# Pairing a minibinder with a strand of TonB

An exposed β-strand poses a chemical problem: its backbone needs hydrogen-bonding partners, while its neighbouring greasy and charged side chains need different kinds of company. Here the strand belongs to the energy transducer TonB from Marinilabiliales, and the binder has 89 residues.

Target: MIRIYILTFLFLFANFANGQIADSTEINMVTFIEEPPLFKGDLKEFIQSKLEYPLNAKKDTVEGTIVISFKIDTLGLTINHKVVKGIREDLNNEALRVAKLIKFNRPALQKGRPIEVEYTVPVVFDLRCLKKCR

Starting binder: DELRLLEFSEDEENRRWAAVYERDGERIVVEFEQMAPKILIARLEVAGRTYWLHIRLKRPLERARGGRLRRREDLEASRRLVAQILRRL

Co-folded model of the target and the binder:
């Protein structure tokens, strides 16, 4: 009985692991861009320079990275901002506010033509490196 | 399958990685950054062209933080991603 149990366990475990590995590396959608959007300057420094640490989050010593996605339209403007990975409402809202300030100097180009593309940025809240975050 | 790994490197947080593959005498250089569990951005160089890629995965990709066994899974995941990207070119 114990030996049969062990063999069954190993068989189920092997099948389960194979299925998860295959699923975890499957692409749903990919966008190919020959010319990426151009931001004049350092985007990370721009975000940090505009970021205002919410008072309650500072008081609660809450830190972390919010991930925002948006589209860059054919004029280089950012639209359709979404929180992809959040922490809590006050940090999420501040990350969204700053992300809406981002404007690209040139949109993505494909074969010389402007195209709309999705873009994703991290917004880092770190109480110890507000001006020197990497 | 046909992709042979020549070089592989990753940062300390295993959020960004780079690889060089060879297929049929052609070099393929790629850099990935994981922005979220399901979202990668990449830069791919192949056949004298450079592409910027925004990639949405069907399921979250988990990255190892250390250990030889987990590093092998990261190598295989990278190879599978590149193979899928090349089929879509």
């Amino acid at each position: 009985m114990i030996r049969i149990y062990i063999l069954t366990f190993l068989f189920l475990f092997a099948n389960f692991a194979n299925g998860q590995i295959a699923d975890s590396t499957e692409i749903n959608m990919v966008t190919f861009i020959e010319e990426p959007p151009l931001f004049k300057g350092d985007l990370k420094e721009f975000i940090q320079s505009k970021l205002e640490y919410p008072l309650n989050a500072k008081k609660d010593t809450v830190e972390g990275t919010i991930v925002i996605s948006f589209k860059i339209d054919t004029l280089g403007l950012t639209i359709n901002h979404k929180v992809v990975k959040g922490i809590r409402e006050d940090l999420n809202n501040e990350a969204l506010r700053v992300a809406k300030l981002i404007k690209f100097n040139r949109p993505a180009l494909q074969k010389g033509r402007p195209i709309e593309v999705e873009y994703t940025v991290p917004v880092v809240f770190d109480l110890r490196c507000l001006k020197k975050c990497r | 399958d046909e992709l042979r790994l020549l070089e592989f490197s990753e940062d300390e947080e295993n959020r960004r990685w780079a690889a060089v593959y060879e297929r049929d005498g052609e070099r393929i250089v790629v850099e990935f950054e994981q922005m979220a569990p399901k979202i990668l951005i990449a830069r791919l160089e192949v056949a004298g062209r450079t592409y910027w890629l925004h990639i949405r995965l069907k399921r979250p990709l988990e990255r190892a933080r250390g250990g030889r066994l987990r590093r092998r899974e990261d190598l295989e995941a990278s190879r599978r991603l590149v193979a899928q990207i090349l089929r879509r070119l």

Nothing here is measured: structures and outcomes alike are computed. Every mutation is made in the binder's current lead, initially the starting design.

## Lysine in place of Arg56

Q: A colleague expects this design to bind more poorly than the starting one. Do the predictions agree?

A: No, predicted binding is stronger, and it becomes the current lead. Like arginine, lysine on strand 5 pairs its backbone with the target's Asn28 and Met29 and forms a salt bridge with Glu118. The pose shifts, bringing binder Ala36 against target Val67, which may contribute.

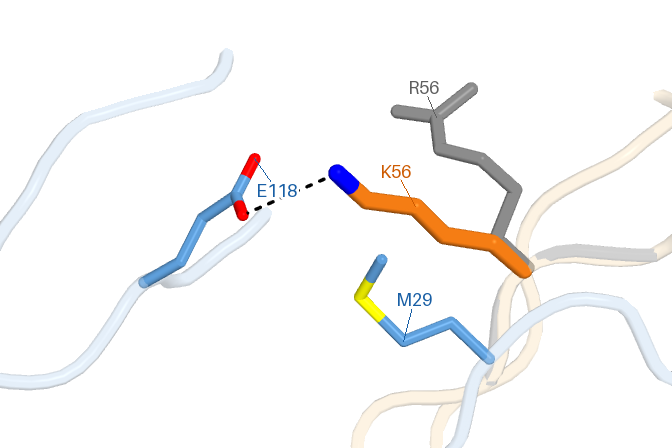
Lysine (orange) in place of Arg56 (gray, overlaid on the new pose), with target Met29 and Glu118 (blue). Each close-up shows one of several predicted models, with close polar atoms joined by dashes; a bond that most other predictions lack is treated as absent in the text.

## Glutamate in place of Asp11

Q: Does this mutation compromise recognition of the target?

A: No, predicted recognition is unaffected, and Asp11 stays. Both side chains are acidic, and neither makes steady target contact from strand 1.

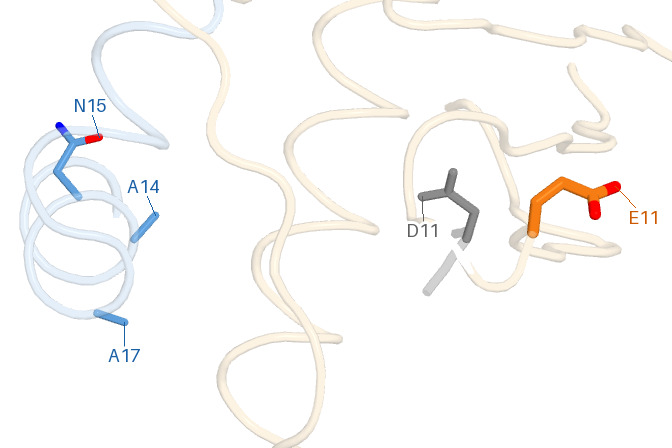
Glutamate in place of Asp11, with target Ala14, Asn15 and Ala17.

## Phenylalanine in place of Glu45, glutamate in place of Arg70

Q: Would this design bind better or worse than the current lead?

A: Worse, by prediction, so it is dropped. The pose shifts, but neither position, on strand 4 or the helix, steadily touches the target before or after. Contacts offer no explanation.

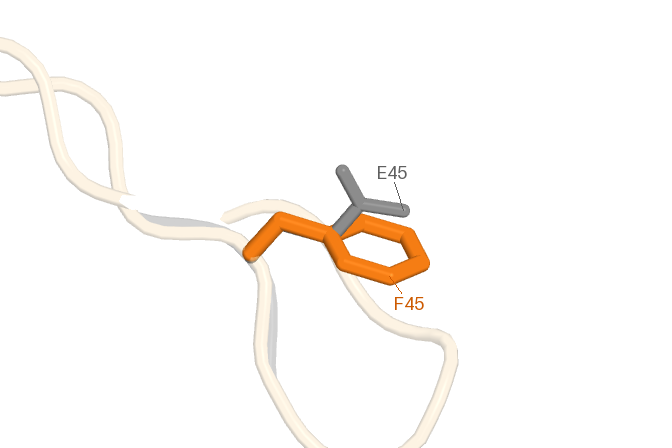
Phenylalanine in place of Glu45, with the old binder overlaid and no target residue close enough to draw.

## Arginine in place of Lys56, glycine in place of Glu73

Q: Is my colleague right to expect weaker binding here?

A: Yes, the model agrees, and the lead stands. Arg56 keeps the backbone pairing but, unlike in the starting design, misses target Glu118. Gly73, away from the target, could loosen the helix. Either mutation may be responsible.

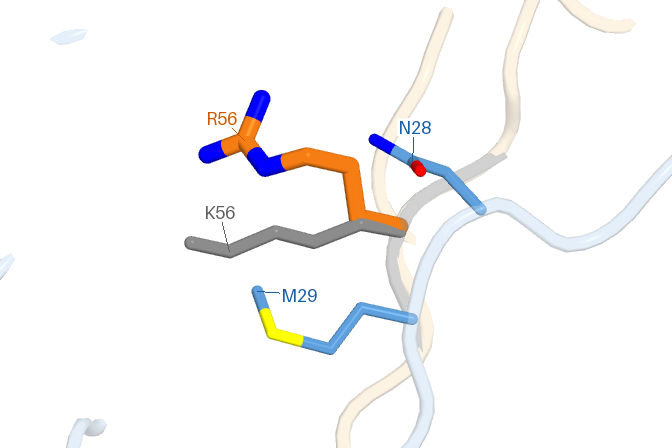
Arginine in place of Lys56, overlaid on the new pose, with target Asn28 and Met29.

## Methionine in place of Trp52

Q: Is recognition impaired by this mutation?

A: Yes, predicted recognition suffers, and tryptophan stays. Trp52 on strand 5 pairs with the backbone of target Ile33 and rests against Ile33 and Pro36. Methionine yields no reliable pose; its flexible chain probably cannot replace the broad ring.

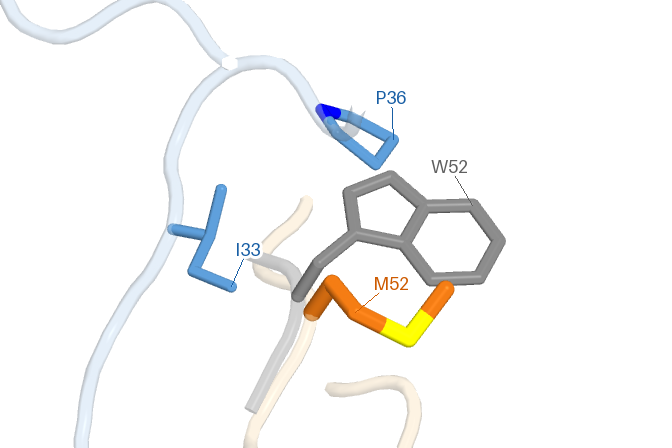
Methionine in place of Trp52, with target Ile33 and Pro36.

## Glutamate in place of Arg59

Q: Better or worse than the current lead?

A: Neither: predicted binding is about the same, and Arg59 remains. Although the pose shifts, both loop residues merely graze target Ser24, so charge seems unimportant here.

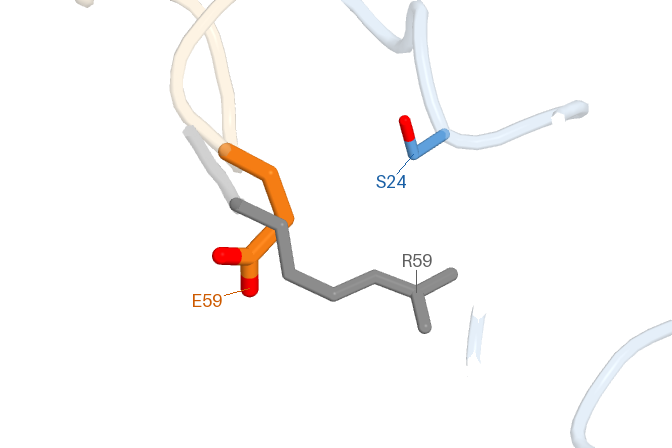
Glutamate in place of Arg59, with target Ser24.

## Glutamine in place of Leu89

Q: My colleague thinks this design binds less well. What does the model say?

A: It predicts stronger binding, making this the current lead. The binder's terminal residue lies against target Phe32 either way. In the shifted pose, binder Gln84 loses its hydrogen bond to target Thr25, and binder Arg88 leaves Phe32. These losses do not explain the gain, though a polar group may suit a chain end.

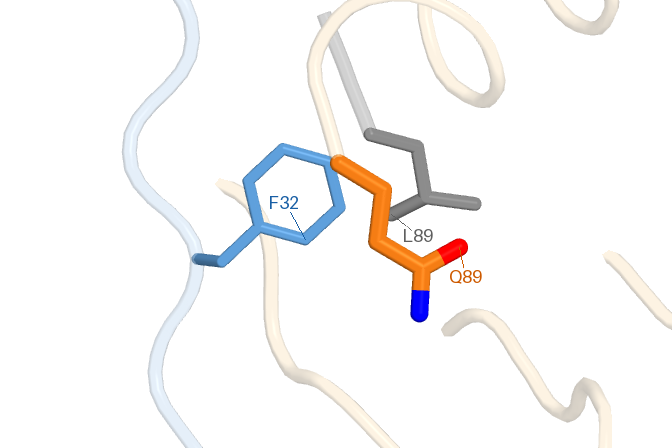
Glutamine in place of Leu89, with target Phe32.

## Tyrosine in place of Arg49

Q: Does this mutation harm recognition?

A: Yes, severely in the prediction, so arginine is kept. Arg49 on strand 5 forms a salt bridge with target Glu34. Neutral tyrosine cannot, which may be why no dependable pose emerges.

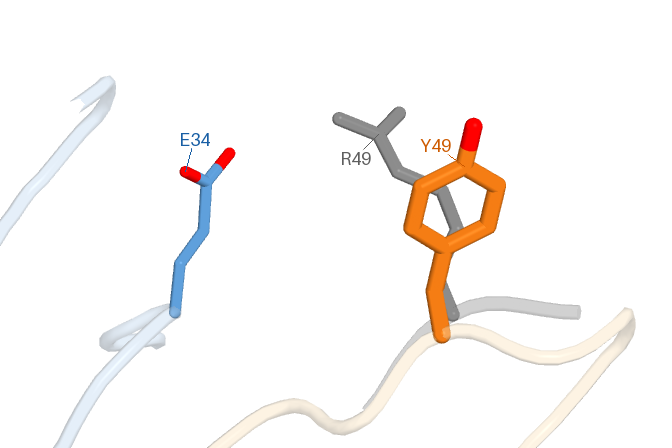
Tyrosine in place of Arg49, laid onto the earlier pose, with target Glu34.

## Leucine in place of Asp11

Q: Should we expect better or worse binding?

A: Far worse is predicted, with no trustworthy pose, and Asp11 stays. It has no steady target contact to lose. Since glutamate is tolerated, the binder's own fold may need an acidic or polar residue here.

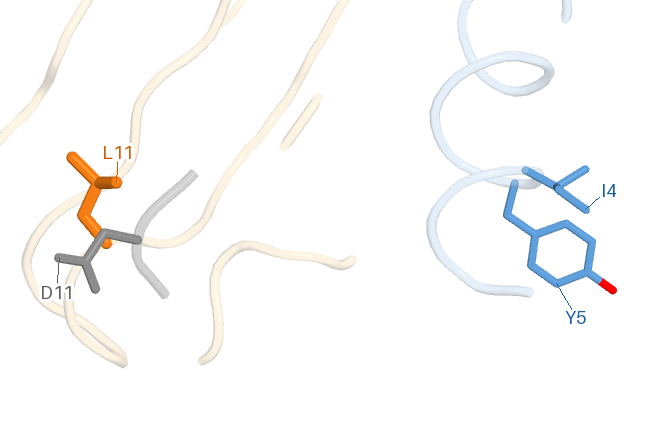
Leucine in place of Asp11, with target Ile4 and Tyr5.

## Glutamate in place of Ile41

Q: Would you share my colleague's view that binding weakens?

A: No, computed binding strengthens, and this becomes the current lead. On strand 4, isoleucine only brushes target Tyr119, whereas glutamate hydrogen-bonds to the backbone and side chain of Thr120, plausibly a better use of this polar spot. As the pose shifts, binder His54 gives up its bond to Thr120 and Ala36 leaves target Val67. Binder Ile39 and Arg80 gain packing on target Val84 and Glu26, respectively.

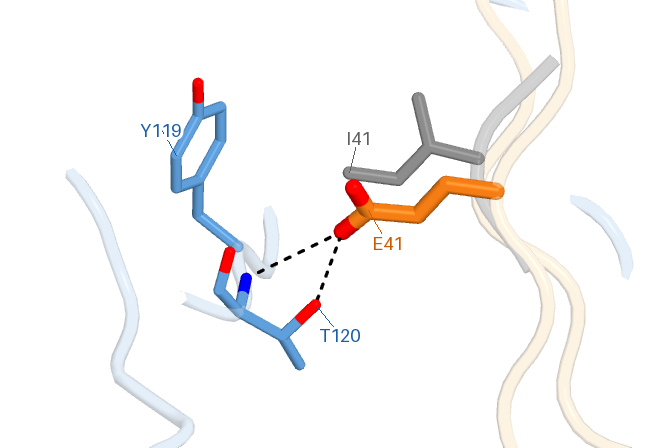
Glutamate in place of Ile41, with target Tyr119 and Thr120.

## Proline in place of Leu57

Q: Does recognition suffer?

A: Yes, according to the model, so leucine stays. Leu57 on strand 5 packs against target Ile27; proline only skims Glu26 to Asn28. The pose shifts, and binder Lys58 loses contacts with target Thr25 and Ile27. Proline's constrained backbone probably distorts the strand's end.

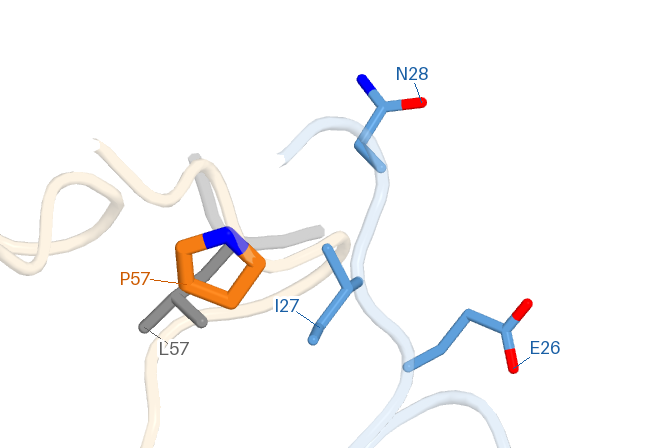
Proline in place of Leu57, with target Glu26, Ile27 and Asn28.

## Arginine in place of Ala77

Q: Would this design bind better or worse than the lead?

A: About the same, by prediction, and it is not adopted. Alanine on the helix has no steady target contact, and arginine barely reaches target Glu26. Binder Leu81 gains packing on Glu26 as Arg80 loses it.

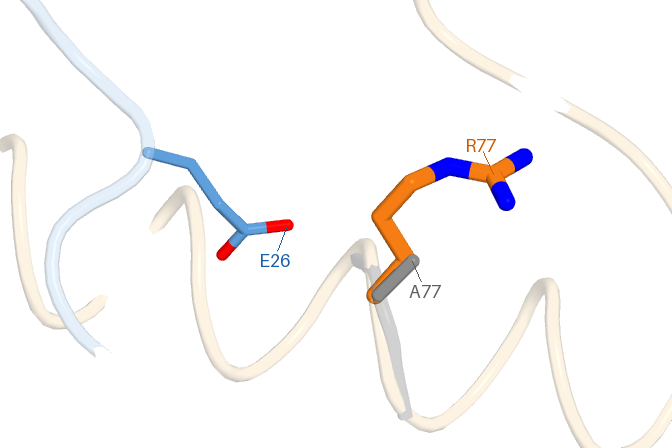
Arginine in place of Ala77, with target Glu26.

## Phenylalanine in place of Leu81, histidine in place of Arg88

Q: My colleague expects poorer binding from this pair. Is that fair?

A: Yes, predicted binding is far poorer, and the pair is dropped. On the helix, Phe81 still meets target Ile27. His88 keeps arginine's contact with target Val30 but neither packs against Ile27 nor bonds to its backbone. Binder Arg80 also loses its salt bridge to target Glu26. Histidine's shorter reach or phenylalanine's bulk could be at fault.

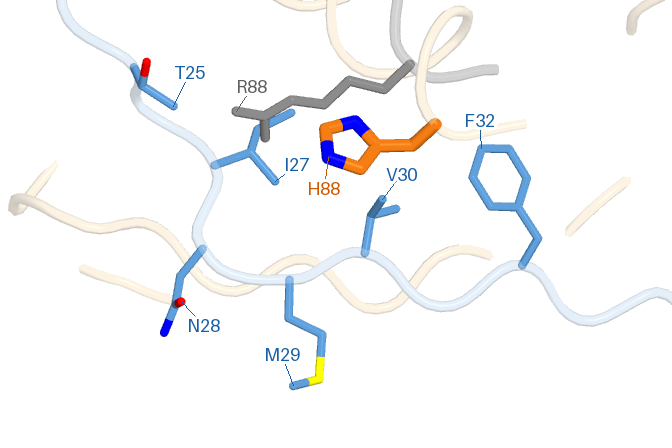
Histidine in place of Arg88, with target Thr25, Ile27, Asn28, Met29, Val30 and Phe32.

## Asparagine in place of Ser78

Q: Does this mutation compromise recognition?

A: No, modelled recognition is comparable, and Ser78 remains. Neither polar residue steadily contacts the target from the helix. Binder Arg88 gains a hydrogen bond to target Asn28, perhaps offsetting losses at binder Leu57, Lys58 and Arg80.

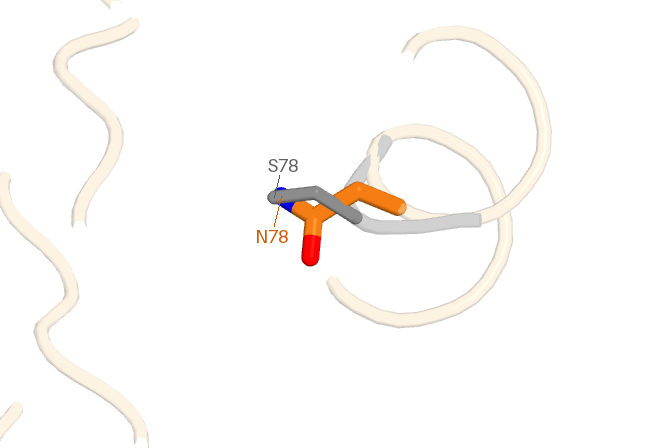
Asparagine in place of Ser78, with no target residue close enough to draw.

## Leucine in place of Ile39, leucine in place of Gln84

Q: Does binding come out better or worse?

A: Far worse in the model, with no reliable pose; the lead stands. Ile39 on strand 4 packs against target Val84 and Thr120. Gln84 on the helix hydrogen-bonds to target Glu26 and Ile27, which leucine's side chain cannot do. That loss is a plausible cause, but neither mutation is tested alone.

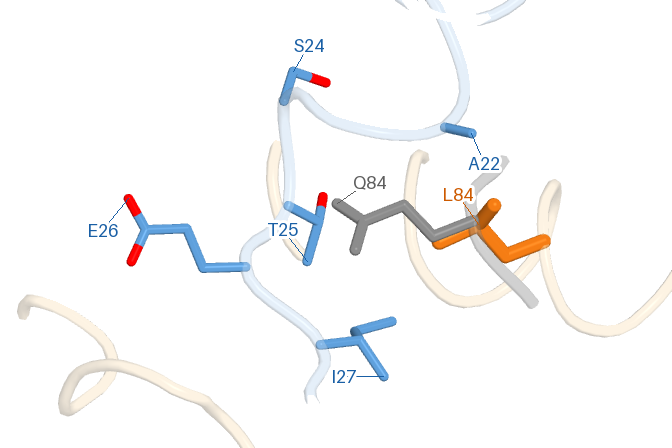
Leucine in place of Gln84, with target Ala22, Ser24, Thr25, Glu26 and Ile27.

## Glycine in place of Ala42, arginine in place of Ala77

Q: Is this design a weaker binder, as my colleague suspects?

A: No, it is predicted to be stronger and becomes the current lead. Position 42 on strand 4 has no steady target contact either way, and Arg77 again grazes target Glu26. Binder Leu44 gains packing on target Phe32, and Leu81 on Glu26. Since Arg77 alone makes little difference, Gly42 probably helps indirectly, perhaps only in combination with it.

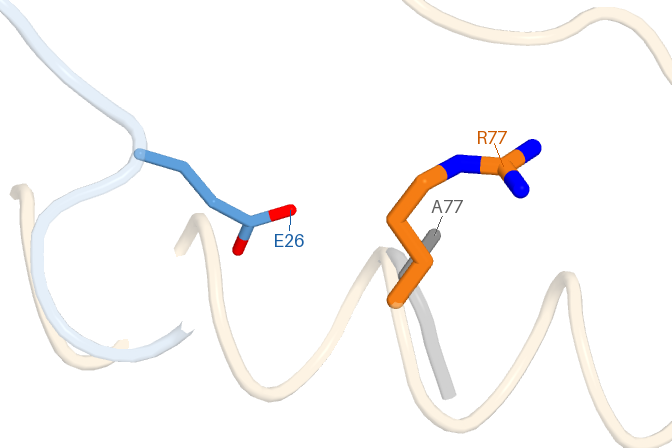
Arginine in place of Ala77, with target Glu26.

## Glutamine in place of Lys58

Q: Is recognition compromised here?

A: No, the prediction hardly changes, and lysine stays. In this loop, glutamine loses the hydrogen bonds to target Thr25 and contact with Ile27, but keeps the backbone pairing with Glu26, which may matter more.

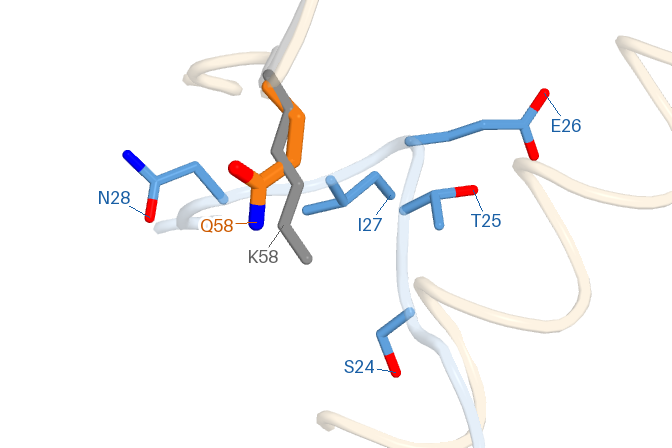
Glutamine in place of Lys58, with target Ser24 through Asn28.

## Leucine in place of Ile85

Q: Better or worse than the current lead?

A: Neither: expected binding is similar, and Ile85 remains. Both helix residues cover target Ile27 and Phe32, with leucine also reaching Val30. Either hydrophobic shape seems to fit.

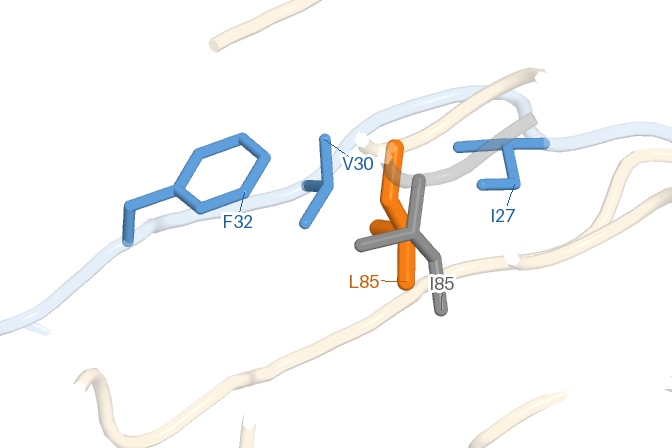
Leucine in place of Ile85, with target Ile27, Val30 and Phe32.

## What this target wants

The best design carries Glu41, Gly42, Lys56, Arg77 and Gln89. It has a confidently modelled interface and is predicted to bind far better than the starting design.

Final binder: DELRLLEFSEDEENRRWAAVYERDGERIVVEFEQMAPKILEGRLEVAGRTYWLHIKLKRPLERARGGRLRRREDLERSRRLVAQILRRQ

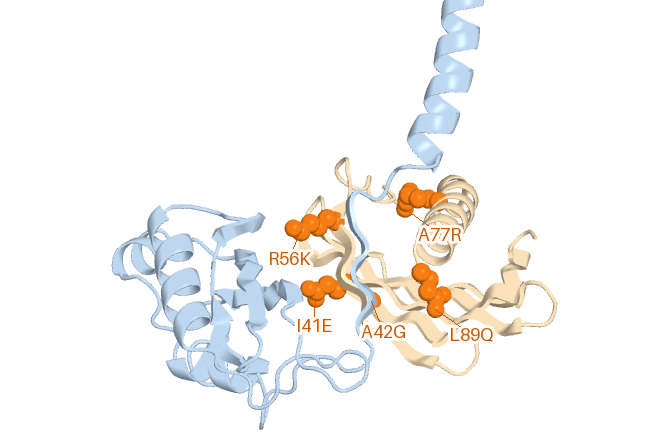
The final complex, with target pale blue, binder pale orange and changed side chains as orange spheres.

The predictions favor backbone pairing of binder positions 52, 54, 56 and 58 with the target between Glu26 and Ile33. Beside it, binder Leu44, Tyr51, Leu53, Ile55, Leu57, Leu81 and Ile85 give hydrophobic cover to target Ile27, Val30 and Phe32, while binder Trp52 lays its ring against target Ile33 and Pro36.

Around this core, they favor matched polar partners: binder Arg49 for target Glu34, Lys56 for Glu118, and Glu41 for Thr120, with glutamine at the binder's terminus. Binder Gln84 and Arg88 bond to the backbone around target Ile27 and seem worth keeping, though each is changed only alongside another mutation.

They disfavor proline at binder position 57, methionine at 52, tyrosine at 49 and leucine at 11, a position that matters despite having no steady target contact.